# Minibinder mutations at the surface of a Methanosarcina N-acetyltransferase

The target was an N-acetyltransferase from Methanosarcina.

Target sequence: MPHVKIRPQELSDAKRFFEIFTQTDFEYIEVPVETLEDEKRFLNLNEVKRKTNFEHNYSIFFDGKLVGACGIRIDQHRPWVGEIGYLVDKDYCGQGIATEAVRQLEKIGFDELKLQRIAILMDIRNLASEQVALKCGYEKEGVAKKIHRIGKGYYDCFVYAKTR

Starting minibinder sequence: MTEQDKKFIAMLLKMIELQQENKFTDKQIDEYAQEFKDNEFFANIHFDLLDIVFYGKKSQSKEEIDAQLDSVREYLESLL

Here is the predicted structure of the unmutated complex.
Amino acid sequence: MPHVKIRPQELSDAKRFFEIFTQTDFEYIEVPVETLEDEKRFLNLNEVKRKTNFEHNYSIFFDGKLVGACGIRIDQHRPWVGEIGYLVDKDYCGQGIATEAVRQLEKIGFDELKLQRIAILMDIRNLASEQVALKCGYEKEGVAKKIHRIGKGYYDCFVYAKTR
Amino acid sequence: MTEQDKKFIAMLLKMIELQQENKFTDKQIDEYAQEFKDNEFFANIHFDLLDIVFYGKKSQSKEEIDAQLDSVREYLESLL
């Protein structure tokens, strides 16, 4: 059984996040972190982002090693709605880590943040992310055309959601 | 609208100006976050502005980033 745990992101995670974010070109997302200072700046804002209910970011651990990130961004016009995003180190993919992290995070979203709806969006070509949503019991609601921009391109995403 | 609201709007308008000039500093990021920490409405606008620049800088042109910042500026000005 994978031993997956999430906890709030901490400044001490900066070096490991920097390694994860710079060692792999993530095919379906742009990761804007270019320097260790970029990552430290992102982490330093998390306490206020959580306090103001803007975004709730977590570190993903597998057997005690930091292997990824996940979080819920709150819709600022519909604060009962959240969107989950996540990334896992390429060397740790395919071991159920993202699925378990999403299960733990949605529990926080529904039970602690009192959300009524949680969405996961992924590029329609991102089969692995679609499988995570399906395994977590999310329902496909449709396609949001050209909702993601990567470079100069605009890409279609599936919209998966779970409600309570 | 309170006098505190007017202060926060002025701060955010100045932030946009500095972002468009590439003069909004890391120290100001931290100072603004602390200033807005007890006001969710204005704190969240501050984070949106940071995200526009942070996520846009890798692949978007200055003109595209400025247009997004201008939309927030117009919204803020509409509150006055």

All structures and binding effects described here came from computation rather than measurement.

## 1. Binder positions 38, 51 and 54

A design with valine in place of Asp38, arginine in place of Asp51 and tyrosine in place of Phe54 was predicted to bind far worse than the starting parent sequence. No reliable complex emerged. The aspartates had paired with target Lys51 and Arg73, respectively, so removing both negative charges may have been costly.

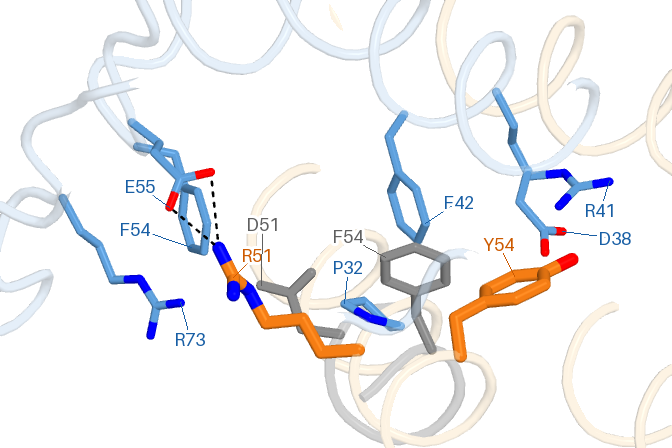
Binder Tyr54 and Arg51 near target Pro32, Phe42 and Arg73, with old side chains gray, new ones orange and target residues blue. Only one of the repeated predictions is pictured each time, with dashes for its possible hydrogen bonds; the text goes by what most predictions agree on, which may be fewer bonds.

## 2. Binder positions 44, 46 and 54

Histidine in place of Asn44, phenylalanine in place of His46 and methionine in place of Phe54 probably made binding far tighter. Like the asparagine, His44 lay against target Phe54 and Gln76, but it hydrogen-bonded only to the backbone of target Thr52. Met54 still touched target Pro32, and position 46 remained without a stable partner. These modest differences did not explain the gain. This design became the parent sequence.

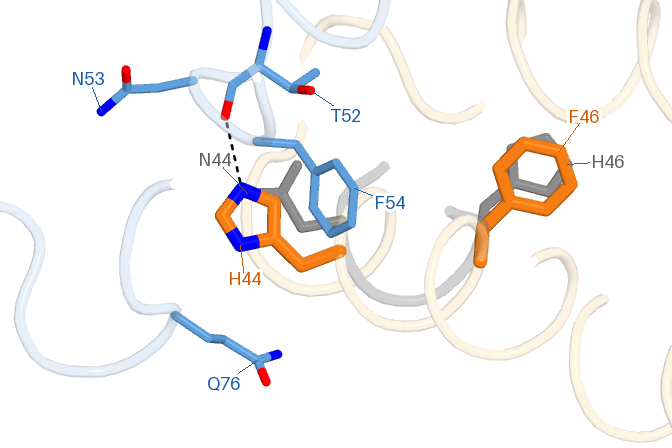
Binder His44 and Phe46, with target Thr52, Phe54 and Gln76.

## 3. Binder position 33

Lysine in place of Ala33 gave a worse predicted binder. The lysine, in helix 2, kept the contact with target Val48 and reached target Leu45 and the Asn44 backbone. However, binder Ile29 and Lys37 lost contacts, suggesting that the longer side chain disturbed the helix's fit.

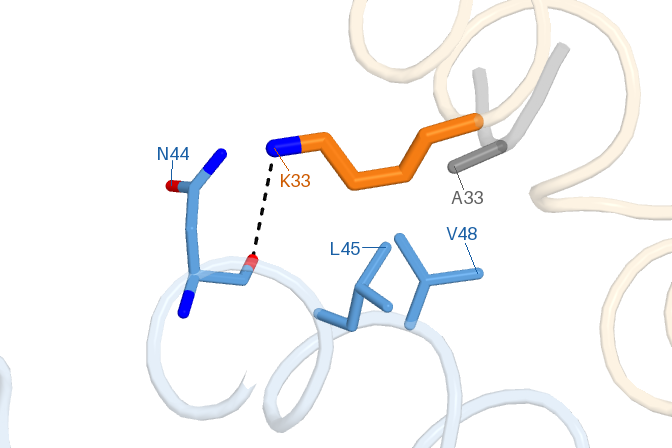
Lysine in place of binder Ala33, beside target Asn44, Leu45 and Val48.

## 4. Binder positions 29, 54 and 64

Aspartate in place of Ile29, tryptophan in place of Met54 and tyrosine in place of Glu64 rendered the modelled binder more potent. Position 29 exchanged contact with target Leu45 for a salt bridge to Arg41. The broad tryptophan ring extended beyond target Pro32 to Val33, Asp38 and Phe42, while Tyr64 rested against target Arg149, replacing a salt bridge. Binder Lys57 also engaged target Pro32 and Asp38. All three mutations were carried forward, their separate contributions unresolved.

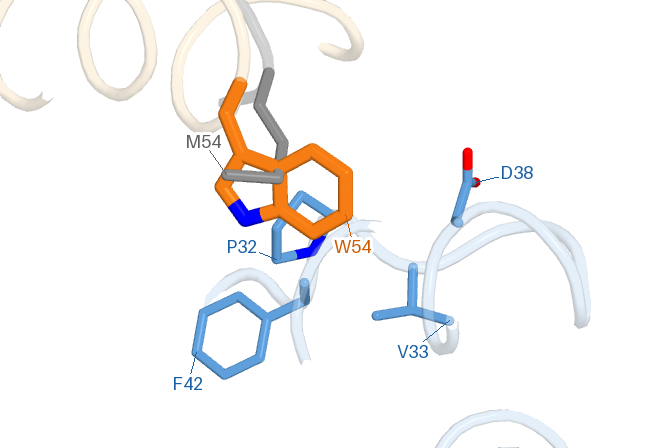
Tryptophan in place of binder Met54, with target Pro32, Val33, Asp38 and Phe42.

## 5. Binder position 30

Leucine in place of Asp30 was expected to strengthen the complex. The aspartate had only grazed target Asn44, whereas leucine packed against it, plausibly covering more surface without burying a charge. Binder Lys58 also gained contacts with target Glu30 and Val31. Leu30 joined the parent sequence.

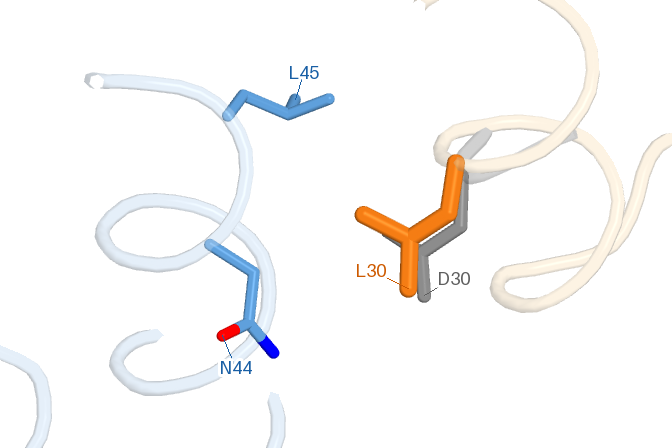
Leucine in place of binder Asp30, near target Asn44 and Leu45.

## 6. Binder positions 26, 29 and 33

With tyrosine in place of Asp26, glutamate in place of Asp29 and leucine in place of Ala33, the design was likely a poorer binder than the parent sequence. Glu29 preserved its salt bridge to target Arg41, but Tyr26 could not. Leu33 reached target Leu45 while binder Leu30 left target Asn44, possibly reflecting crowding along helix 2.

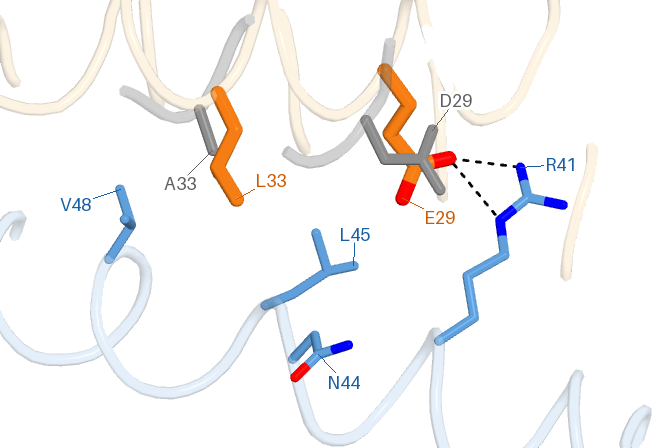
Binder Leu33 and Glu29, with target Arg41, Asn44, Leu45 and Val48.

## 7. Binder position 57

The design carrying methionine in place of Lys57 was judged worse in predicted binding. Lysine had formed a salt bridge with target Asp38 and a hydrogen bond to the target Pro32 backbone. Methionine, lacking the charged amine, found no lasting partner, and neighbouring Lys58 also lost contacts. The amine therefore appeared to anchor this end of helix 3.

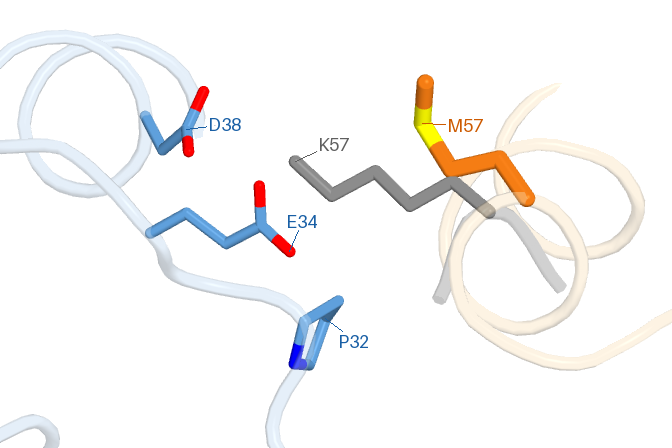
Methionine in place of binder Lys57, near target Pro32, Glu34 and Asp38.

## 8. Binder positions 37, 50 and 55

Glutamate in place of Lys37, arginine in place of Leu50 and methionine in place of Tyr55 probably loosened binding. Glu37 gained a salt bridge to target Lys51, and Met55 retained the contact with target Pro32. Arg50, however, brought positive charge close to target Lys49, a plausible source of repulsion.

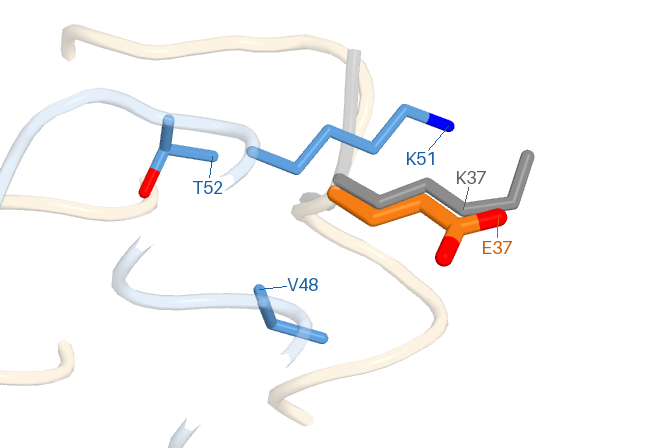
Glutamate in place of binder Lys37, with target Val48, Lys51 and Thr52.

## 9. Binder positions 30, 50 and 54

Isoleucine in place of Leu30, lysine in place of Leu50 and tyrosine in place of Trp54 produced a far worse predicted binder. Ile30 scarcely reached target Asn44, and position 50 remained marginal to target Leu45. Tyr54 kept target Pro32 and Phe42 but missed Val33 and Asp38, suggesting that the smaller ring underfilled this site.

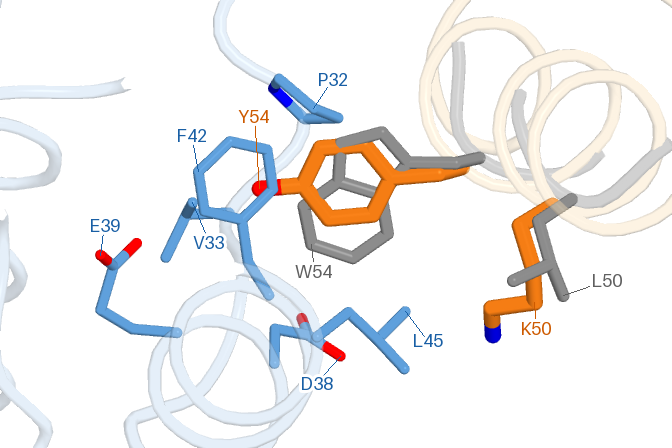
Binder Tyr54 and Lys50, with target Pro32, Val33, Asp38, Phe42 and Leu45.

## 10. Binder positions 26, 34 and 37

Glutamate in place of Asp26, asparagine in place of Gln34 and glutamate in place of Lys37 left modelled potency about the same. Glu26 lost the salt bridge to target Arg41 and approached the like-charged target Glu37. Binder Glu37 paired with target Lys51, perhaps compensating, while position 34 stayed peripheral. The parent sequence was retained.

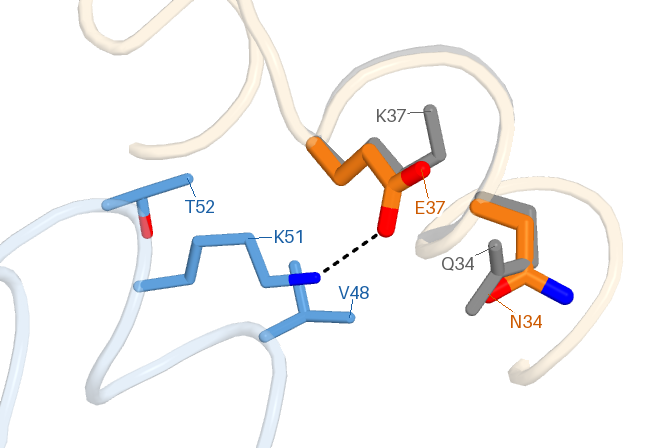
Binder Glu37 and Asn34, near target Val48, Lys51 and Thr52.

## 11. Binder positions 20, 30 and 64

Lysine in place of Gln20, aspartate in place of Leu30 and glutamate in place of Tyr64 were expected to weaken the complex. Position 20 had no persistent target contact either way. Glu64 restored the salt bridge to target Arg149, but Asp30 gave up the packing on target Asn44, consistent with leucine's advantage in design 5.

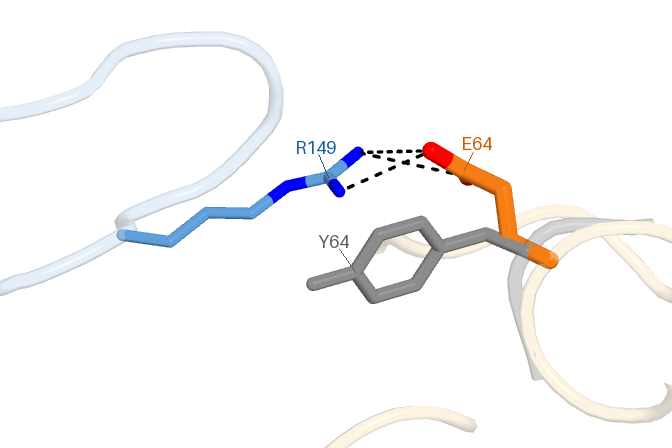
Glutamate in place of binder Tyr64, beside target Arg149.

## 12. Binder positions 37, 47 and 54

Glutamate in place of Lys37, leucine in place of Phe47 and methionine in place of Trp54 likely made a poorer binder. Leu47 kept target Lys49 and Phe54 but lost Leu45 and Val48, and Met54 touched only target Pro32. The salt bridge from Glu37 to target Lys51 apparently could not offset the reduced aromatic packing.

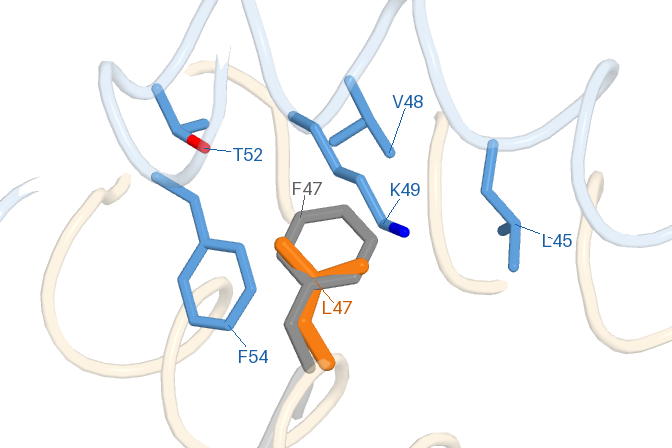
Leucine in place of binder Phe47, among target Leu45, Val48, Lys49 and Phe54.

## 13. Binder positions 36, 48 and 60

The design with tyrosine in place of Phe36, leucine in place of Asp48 and threonine in place of Gln60 was judged far worse in computed binding. Its placement on the target was uncertain. Phe36 and Asp48 had been peripheral, whereas Gln60 had hydrogen-bonded to target Arg149 and the Gly151 backbone. Threonine may have been too short, although no mutation was isolated.

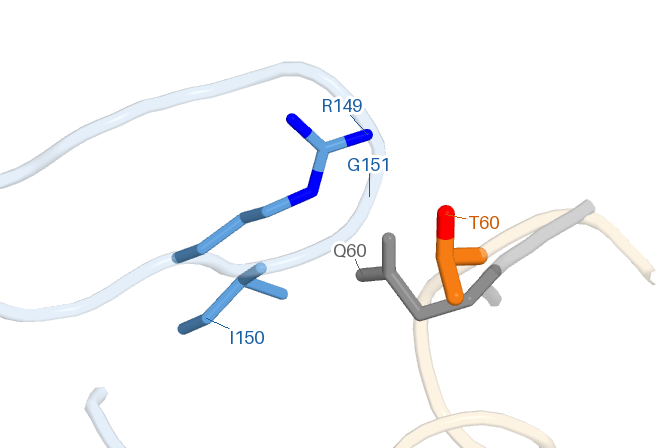
Threonine in place of binder Gln60, overlaid on the parent's pose near target Arg149, Ile150 and Gly151.

## 14. Binder position 33

Tyrosine in place of Ala33 probably left the binder attached far less tightly. The ring touched only target Val48, as alanine had, while binder Leu30 and Lys37 lost their packing. As with lysine and leucine here, added bulk seemed to unseat helix 2.

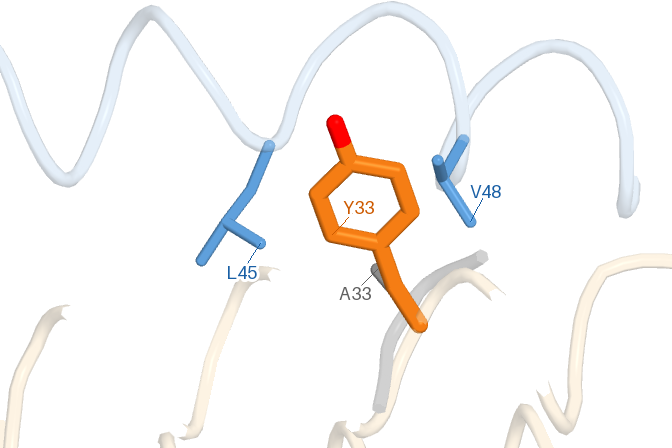
Tyrosine in place of binder Ala33, beside target Leu45 and Val48.

## 15. Binder position 26

Tyrosine in place of Asp26 yielded a worse predicted binder. It lay against target Glu37 and Arg41 and hydrogen-bonded to target Asp38, but forfeited the salt bridge to Arg41. Because design 10 had tolerated glutamate without that bridge, the ring's bulk or lack of charge may have mattered more.

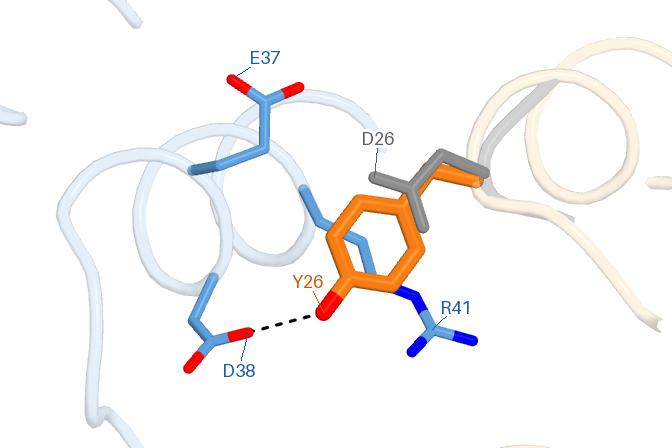
Tyrosine in place of binder Asp26, with target Glu37, Asp38 and Arg41.

## Interface preferences of the target

Design 5 was the best overall and was predicted to bind far better than the starting minibinder. It combined the new residues Asp29, Leu30, His44, Phe46, Trp54 and Tyr64.

Final sequence: MTEQDKKFIAMLLKMIELQQENKFTDKQDLEYAQEFKDNEFFAHIFFDLLDIVWYGKKSQSKEYIDAQLDSVREYLESLL

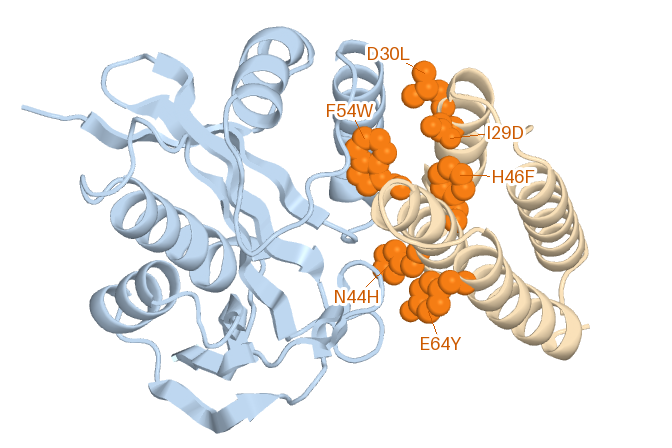
The final complex, with the target pale blue, the binder pale orange and side chains differing from the start as orange spheres.

Single mutations gave the clearest evidence. The predictions favored binder Leu30 against target Asn44, a small Ala33 against target Val48, a positive Lys57 beside target Asp38, and aspartate over tyrosine at position 26 near target Arg41.

Combined mutations suggested a preference for large aromatic side chains, with binder Phe47 across target Leu45, Val48 and Phe54, and binder Trp54 between target Pro32 and Phe42. The favored interface also placed binder Asp29, Asp38 and Asp51 opposite target Arg41, Lys51 and Arg73, respectively. Binder His44 met target Thr52, and binder Gln60 and Tyr64 met target Arg149.

The predictions disfavored bulk at binder position 33 and loss of the amine at 57. More tentatively, they argued against smaller side chains at 47, 54 and 60, and against positive charge at 50 or 51.